# Nanobody design against a MazG catalytic core domain protein

The target is NTP pyrophosphohydrolase MazG putative catalytic core domain-containing protein.

Target sequence: MKEFDKNYKLLDEMYQDDYYPAFLVDKVKDELQKVIDLLESGETDIEVVQETLDEAVCGINDLQEEFDENDSEIETVARECIAANVAYILEWFNIPIDTEEAIRERDW

Starting nanobody, numbered sequentially: QVQLQESGGGLEQPGGSLRLSCATSGVKSRIFRMGWYRQAPGKQRELVATFPPPGGEEYADFVEGRFTISRDNAKNTVYLQMNGLRPEDTAVYYCHAKILDFRAAGFVDYWGQGTQVTVSS

Structure prediction before any mutation:
Amino acid sequence: MKEFDKNYKLLDEMYQDDYYPAFLVDKVKDELQKVIDLLESGETDIEVVQETLDEAVCGINDLQEEFDENDSEIETVARECIAANVAYILEWFNIPIDTEEAIRERDW
Amino acid sequence: QVQLQESGGGLEQPGGSLRLSCATSGVKSRIFRMGWYRQAPGKQRELVATFPPPGGEEYADFVEGRFTISRDNAKNTVYLQMNGLRPEDTAVYYCHAKILDFRAAGFVDYWGQGTQVTVSS
């Protein structure tokens, strides 16, 4: 069993920016947490991990309307933050999925 | 700008010791992994020692307990204590850091220019 980095603050760059409502960043974090939970369970099958990544990213796609309704947007800065956090998660667990492939289902 | 600066290389006799240092500057985010690689002429660069992200220390098998990696987090400096040097340890030793970079939307690997270690036969 390998635990995710207890000292890593998921999506900190978005939390630090008032442009992003914290309750929505919480929802983005919850989607990424599904991937972390799977990996903490010991899953290493690349196809299963990719399926979970696809589901999490689709969940984030679904949040775009809520961001818009709150005078915010998942845009370049948010995209870079989310991508870097996905990269961090995958590297922590030694999962050899390229970041672009990991977030292939995004429409942001 | 991230910079890695190695020092401490030189010429030694078999059985001798050297201490390599690698100082980092310009780092604004988490250093995920840091360590030492080496490259002898005509060979591929190979891992010597590293601090993996969960913690602890990893060493290549050829180290055989002769080298010790250590760090001073306050100075962002990593050291490689090399004891029991052998002629086959002759190589250029490179400091390596893997750092999360939000502008790159991921990790970037940084390398120093290298420091030559030569062990006479």

All structures and effects on binding described here are computed predictions, not measurements.

## Step 1: F32H/R33S/A105R

In the starting binder, Phe32 of CDR1 rests against target Tyr88, Glu91 and Trp92, Arg33 has no lasting contact, and Ala105 of CDR3 touches target Glu80. Replacing all three is predicted to weaken binding greatly, so the starting design remains the parent sequence.

The variant cannot be placed reliably on the target. Histidine may be too polar for the aromatic patch, or arginine too bulky for position 105, but the effects cannot be separated.

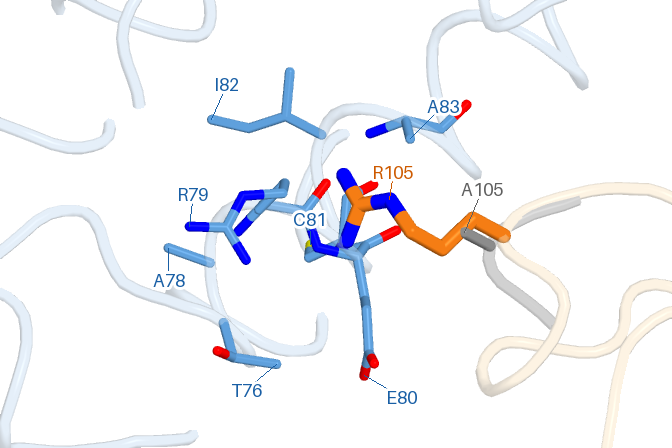
A105R near target Glu80 and Ala83, with the variant overlaid on the parent pose and the old side chain in gray, the new one in orange and target residues in blue. Dashes in these pictures mark polar contacts in a single prediction; the description keeps to bonds found in a majority of the models.

## Step 2: P53V/P54A/F102N

In CDR2, Pro53 lies against target Trp92, while Pro54 only grazes target Lys2 and Trp92. Phe102 of CDR3 contacts target Glu13 and Ala84. The variant comes out ahead in the prediction and becomes the parent sequence.

Val53 and Ala54 both meet target Trp92. Asn102 hydrogen-bonds to target Glu13 and touches Cys81, and binder Arg103 gains a salt bridge to Glu13 and a hydrogen bond to the target's Val77 backbone. Binder Arg30 loses its hydrogen bond to the backbone of target Asn7. A small polar residue probably suits the acidic surroundings of position 102, though the CDR2 replacements may also contribute.

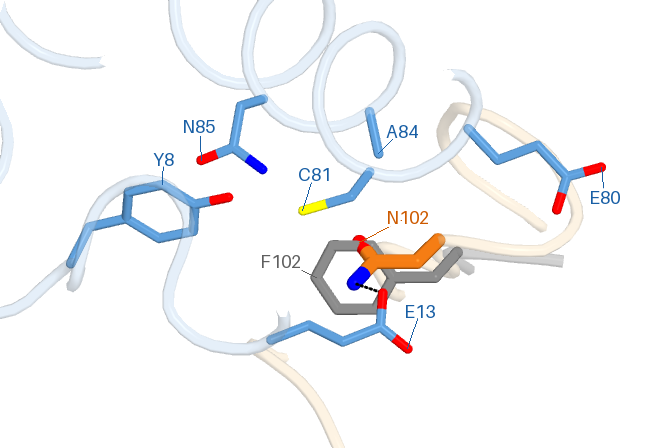
F102N among target Glu13, Cys81 and Ala84.

## Step 3: R30K

Arg30 of CDR1 forms a salt bridge with target Asp5, hydrogen-bonds to Tyr88 and lies along Asn7, Tyr8 and Tyr88. With lysine here, predicted binding is reduced, and arginine stays.

Lys30 keeps the salt bridge and still touches Tyr88, but loses the hydrogen bond and the other packing. Binder Arg103 also stops packing against target Val77. Charge alone seems insufficient: arginine's broad guanidinium group offers more surface and more hydrogen-bond donors.

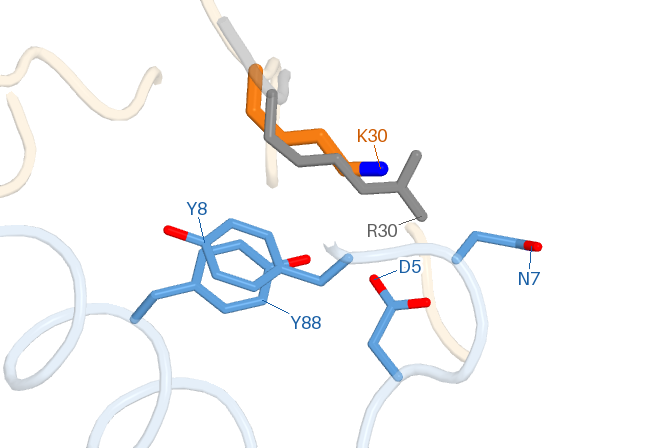
R30K beside target Asp5, Asn7, Tyr8 and Tyr88.

## Step 4: F32Y/R103E

Binder Phe32 sits on target Tyr88, Glu91 and Trp92, while Arg103 of CDR3 pairs with target Glu13 and Glu80 and bonds to the Val77 backbone. The two replacements are predicted to destabilize the complex severely and are dropped.

The nanobody takes a different pose, with Tyr32 hydrogen-bonding to target Glu80 and the Ala84 backbone, and Glu103 finding no steady partner. The target's glutamates probably repel Glu103, and the added hydroxyl may not fit the original site.

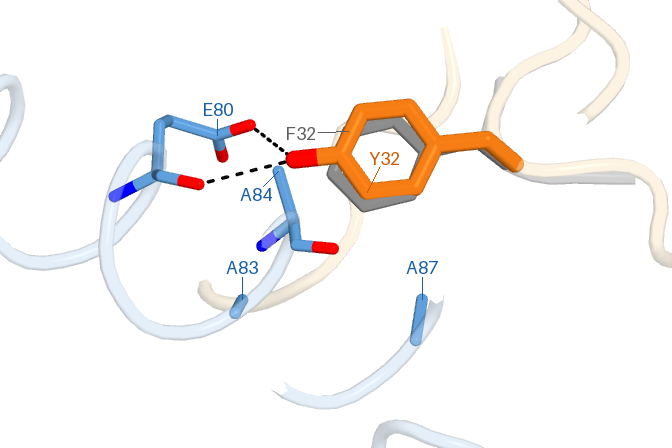
F32Y near target Glu80, Ala84 and Ala87, with the parent binder overlaid on the variant's pose.

## Step 5: F32L

Leucine takes the place of the binder ring that meets target Tyr88, Glu91 and Trp92. This variant comes out far behind in the prediction and is set aside.

No dependable binding pose emerges. Since leucine is also hydrophobic, the site probably depends on phenylalanine's flat, aromatic shape.

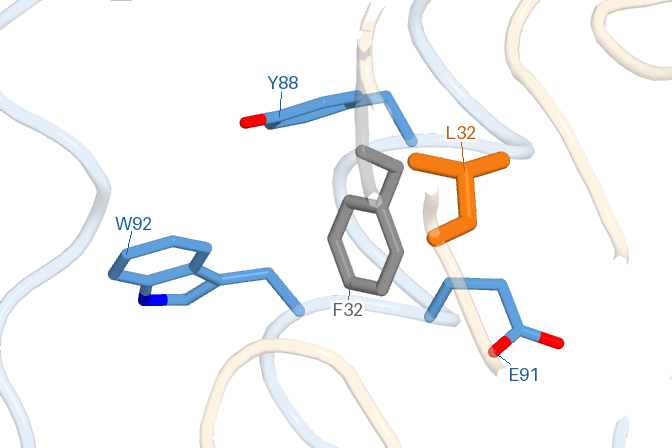
F32L with target Tyr88, Glu91 and Trp92.

## Step 6: N102Y

Binder Asn102 hydrogen-bonds to target Glu13 and touches Cys81. Tyrosine is predicted to weaken binding, leaving the parent sequence as it is.

Tyr102 lies against target Glu13 and Ala84, as the original phenylalanine does, without the hydrogen bond. Binder Arg103 loses its Glu13 salt bridge and its hold on target Val77. A large ring here appears to interfere with the neighboring arginine.

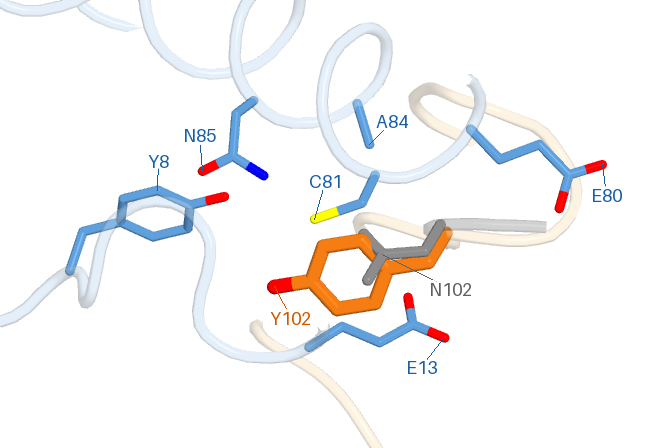
N102Y near target Glu13, Cys81 and Ala84.

## Step 7: R30P

Proline replaces the CDR1 arginine that links to target Asp5 and Tyr88. Predicted binding is sharply reduced, and the replacement is discarded.

The model finds no convincing placement for this binder. Proline can supply neither the salt bridge nor the hydrogen bond, which likely accounts for part of the loss.

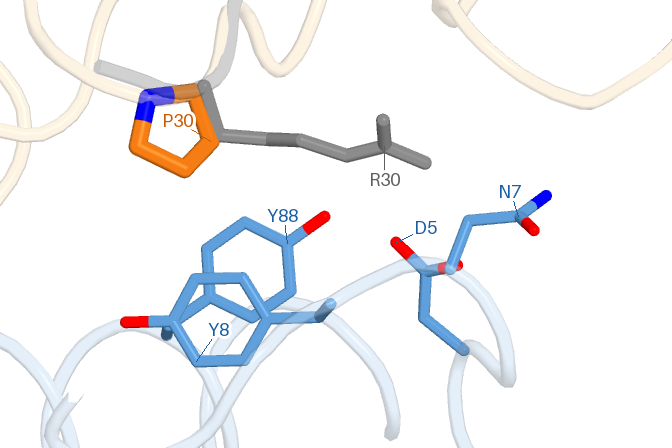
R30P overlaid on the parent pose, near target Asp5, Tyr8 and Tyr88.

## Step 8: F32M

Binder Phe32, seated against target Tyr88, Glu91 and Trp92, becomes methionine. The replacement is predicted to be very harmful and is not kept.

The bound arrangement is left uncertain. A flexible nonpolar chain apparently cannot stand in for a rigid ring against the target's aromatic residues.

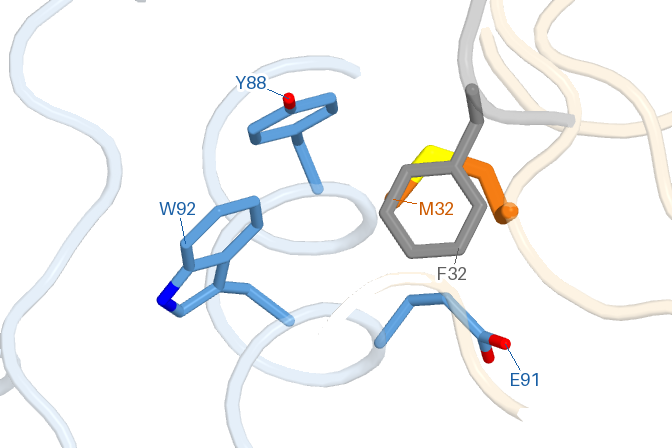
F32M beside target Tyr88, Glu91 and Trp92.

## Step 9: A105G

Ala105 of CDR3 rests on target Glu80, and glycine removes its methyl group. This is predicted to destabilize the complex greatly, so alanine remains.

The variant has no reliable pose. One small contact hardly explains so large an effect, and glycine may also loosen the loop that presents binder Arg103 and Phe107.

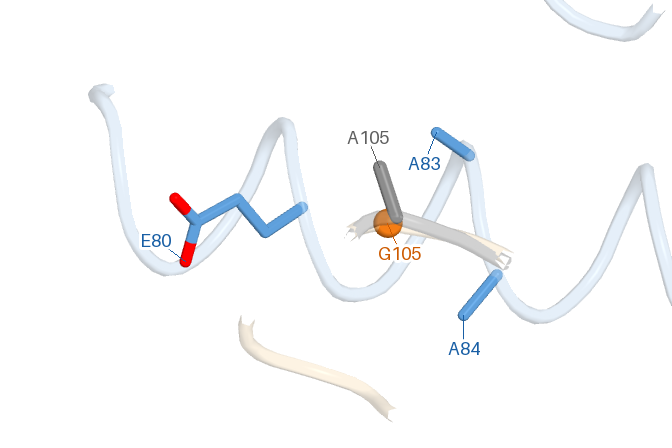
A105G next to target Glu80, Ala83 and Ala84.

## Step 10: F107D

Phe107 of CDR3 covers Ala87, Tyr88 and Glu91 on a target helix. Aspartate comes out far behind in the prediction and is not carried forward.

No well-defined complex results. The replacement removes a broad nonpolar surface and would put a negative charge near target Glu91, both plausible penalties.

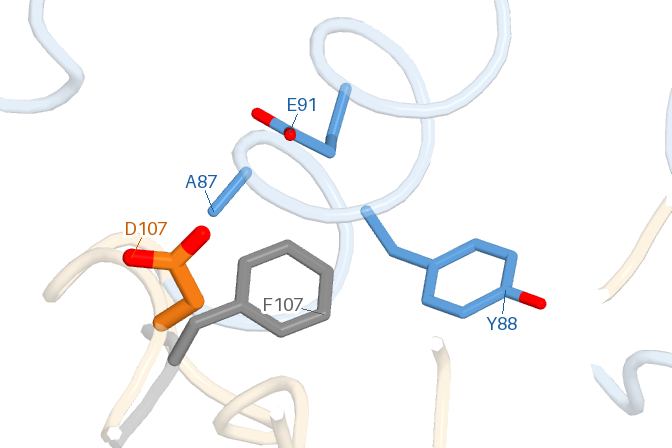
F107D overlaid on the parent pose, with target Ala87, Tyr88 and Glu91.

## Step 11: K98R/A105V/F107I

Within CDR3, Lys98 forms a salt bridge with target Glu91, Ala105 touches target Glu80, and Phe107 covers target Ala87, Tyr88 and Glu91. Together the replacements are predicted to weaken binding substantially, and none is retained.

The binder's position becomes uncertain although charge and hydrophobic character are preserved. This suggests that shape matters here, without showing which replacement is responsible.

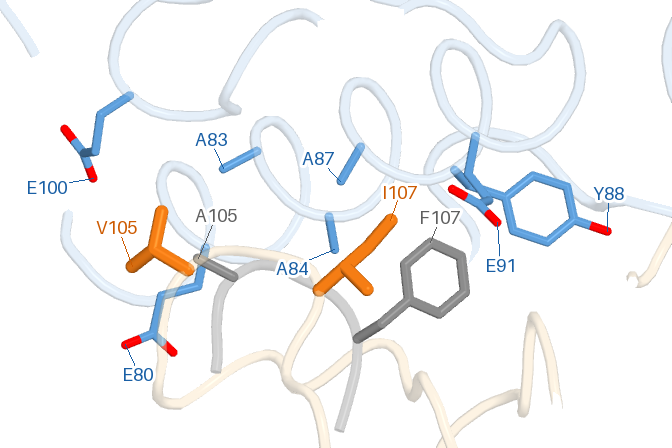
A105V/F107I along target Glu80, Ala84, Ala87, Tyr88 and Glu91.

## Step 12: P52S

Pro52 of CDR2 makes no persistent contact with the target. Serine is predicted to strengthen binding and enters the parent sequence.

Ser52 has no steady contact either. However, binder Arg33 gains a salt bridge to target Glu91, and the backbone of binder Ala54 hydrogen-bonds to target Lys2, while Arg30 loses contact with target Tyr8. The effect seems indirect: removing a rigid proline may let nearby residues settle more favorably.

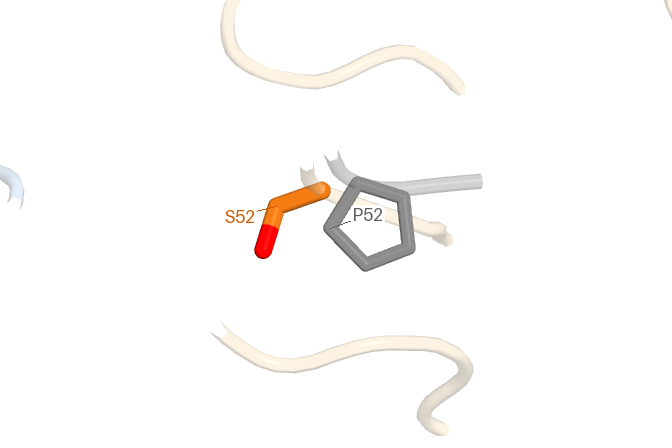
P52S, with no target residue close enough to be drawn.

## Step 13: K28T/G55D

Neither Lys28 of CDR1 nor Gly55 of CDR2 consistently touches the target. With both replaced, predicted binding is improved, and the variant becomes the parent sequence.

Asp55 forms a salt bridge with target Lys2 and a hydrogen bond to target Asn94, while binder Ala54 gives up its backbone bond to Lys2. Thr28 finds no partner. The new charge pair is the likelier cause, although neither replacement is tested alone.

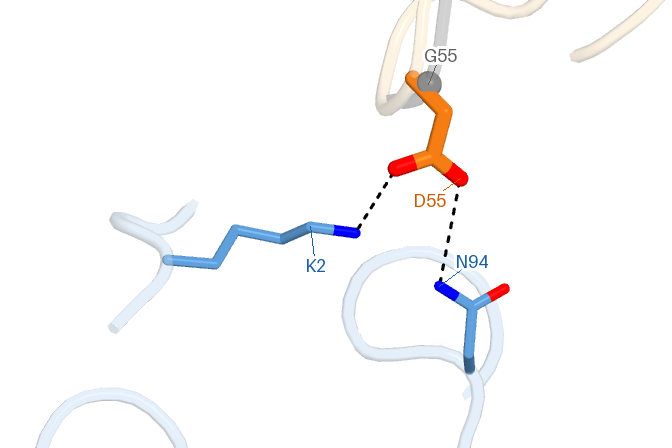
G55D with target Lys2 and Asn94.

## Step 14: R30P/A54G/N102Y

Binder Arg30 engages target Asp5 and Tyr88, Ala54 touches target Trp92, and Asn102 bonds to target Glu13. The combination is predicted to be harmful, so the parent sequence stands.

Pro30 has no stable contact, Gly54 trades Trp92 for a backbone hydrogen bond to target Lys2, and Tyr102 touches target Glu13 and Ala84 without bonding. Binder Leu100 loses target Tyr88, and Arg103 its bond to target Val77. Lost polar interactions probably contribute, but the contacts do not clearly explain why the penalty is milder than for R30P alone on an earlier parent sequence.

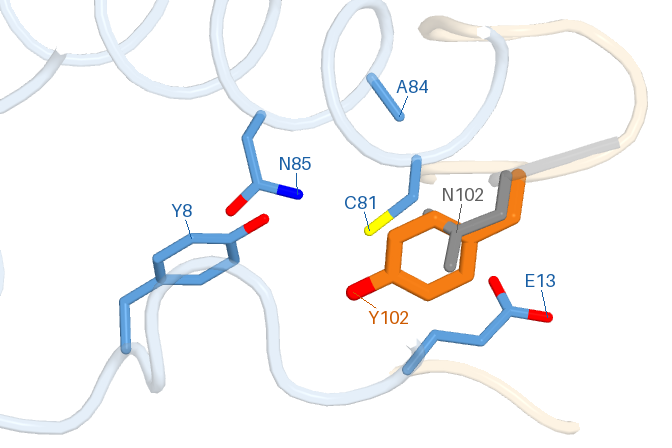
N102Y among target Tyr8, Glu13, Cys81 and Ala84.

## Step 15: R30P/A54P/D55G

This step replaces binder Arg30, the partner of target Asp5 and Tyr88. It also returns Ala54, on target Trp92, and Asp55, bonded to target Lys2 and Asn94, to their starting identities. Predicted binding is greatly reduced, and the variant is dropped.

Pro54 still meets Trp92, but Pro30 and Gly55 make no lasting contacts. Losing the salt bridges at both positions is the probable cost.

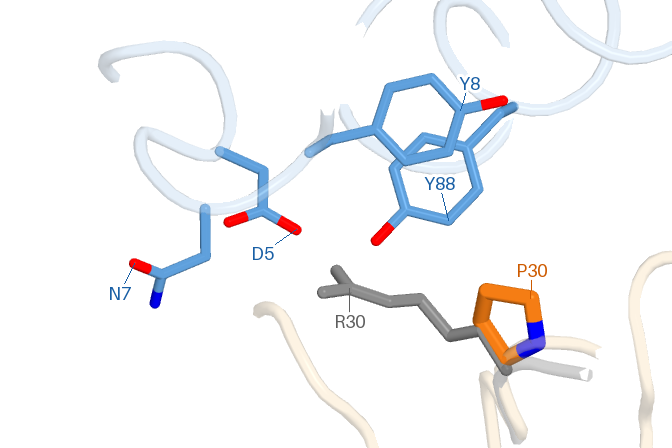
R30P near target Asp5, Asn7, Tyr8 and Tyr88.

## Step 16: F32I/R33Q/D55T

Binder Phe32 lies on target Tyr88, Glu91 and Trp92, Arg33 pairs with Glu91, and Asp55 holds target Lys2 and Asn94. The triple replacement is predicted to destabilize the complex strongly and is not adopted.

No trustworthy pose is found. The ring and two complementary charges disappear together, so any of these losses may matter.

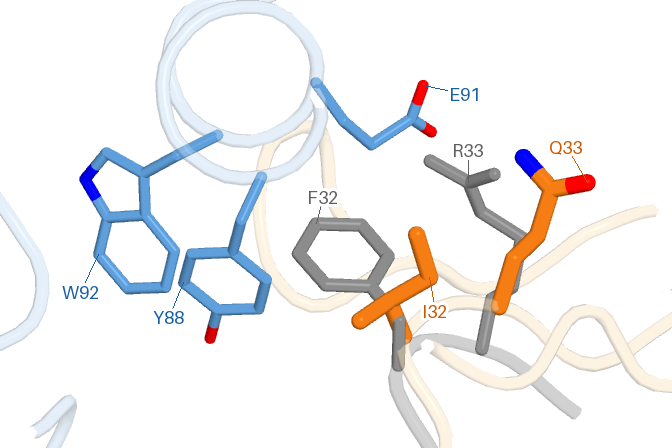
F32I/R33Q beside target Tyr88, Glu91 and Trp92.

## Step 17: F32R/L100R/A105V

Leu100 of CDR3 nestles among target Tyr8, Ala84 and Tyr88. Binder Phe32 covers the adjoining aromatic patch, and Ala105 touches target Glu80. In the prediction the variant comes out far behind, leaving the parent sequence in place.

The nanobody has no clear docking position. Burying two arginines against largely nonpolar surface is probably costly, and valine may crowd position 105.

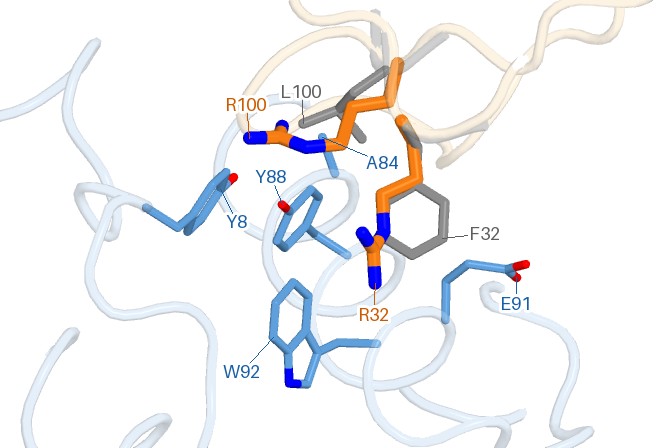
L100R/F32R overlaid on the parent pose, with target Tyr8, Ala84, Tyr88 and Trp92.

## Step 18: R30P/D55G/N102Y

All three binder residues make polar contacts: Arg30 with target Asp5 and Tyr88, Asp55 with target Lys2 and Asn94, and Asn102 with target Glu13. Replacing them is predicted to weaken binding severely, and nothing is carried forward.

Pro30 touches target Tyr8, Gly55 has no partner, and Tyr102 rests on target Glu13 and Ala84. Binder Arg103 loses its salt bridges and its bond to the target's Val77 backbone. The remaining packing apparently cannot make up for these losses.

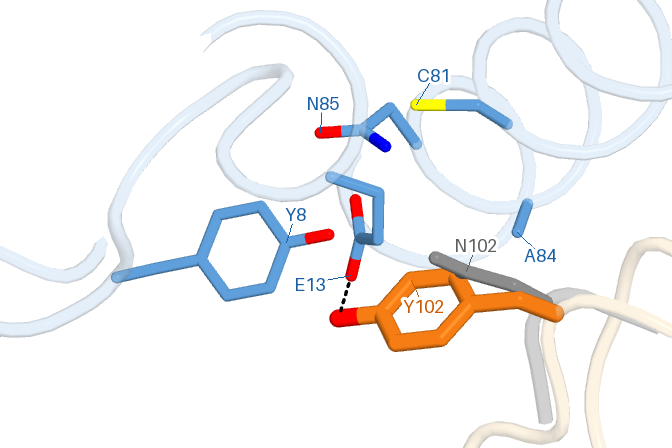
N102Y beside target Glu13, Cys81, Ala84 and Asn85.

## The final design

The best design comes from step 13 and carries K28T/P52S/P53V/P54A/G55D/F102N. It comes out far ahead of the starting nanobody in the prediction, with a confidently modelled interface.

Final sequence: QVQLQESGGGLEQPGGSLRLSCATSGVTSRIFRMGWYRQAPGKQRELVATFSVADGEEYADFVEGRFTISRDNAKNTVYLQMNGLRPEDTAVYYCHAKILDNRAAGFVDYWGQGTQVTVSS

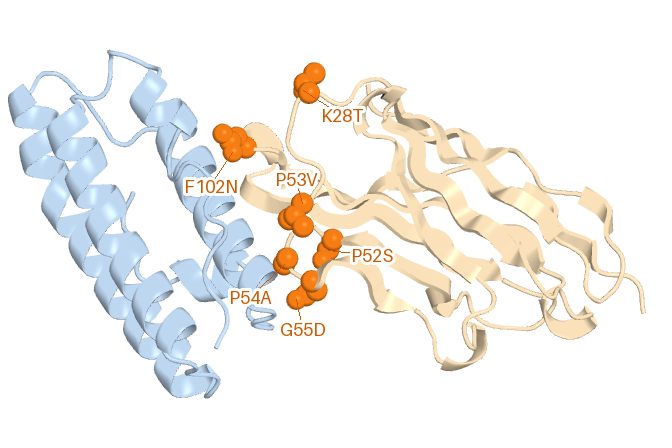
The final complex, with the target in pale blue, the binder in pale orange and side chains that differ from the start as orange spheres.

## What this target wants from a binder

The predictions favor a nonpolar center over target Ala84, Ala87, Tyr88 and Trp92, supplied by binder Phe32, Leu100 and Phe107, with Val53 and Ala54 alongside. The case for phenylalanine is strongest at position 32, where even leucine and methionine are predicted to be very harmful.

Around this center, they favor complementary charges: binder Arg30 for target Asp5, Asp55 for target Lys2, Arg33 and Lys98 for target Glu91, and Arg103 for target Glu13 and Glu80. Of these, only Arg30 is tested alone. Small, polar Asn102 bonds to target Glu13 and appears to leave room for Arg103. Loop shape also seems to count, with serine preferred to proline at binder position 52 and alanine to glycine at 105.

The predictions argue against charged residues in the nonpolar center, lysine or proline at binder position 30, an aromatic ring at 102, and acidic side chains facing the target's glutamates.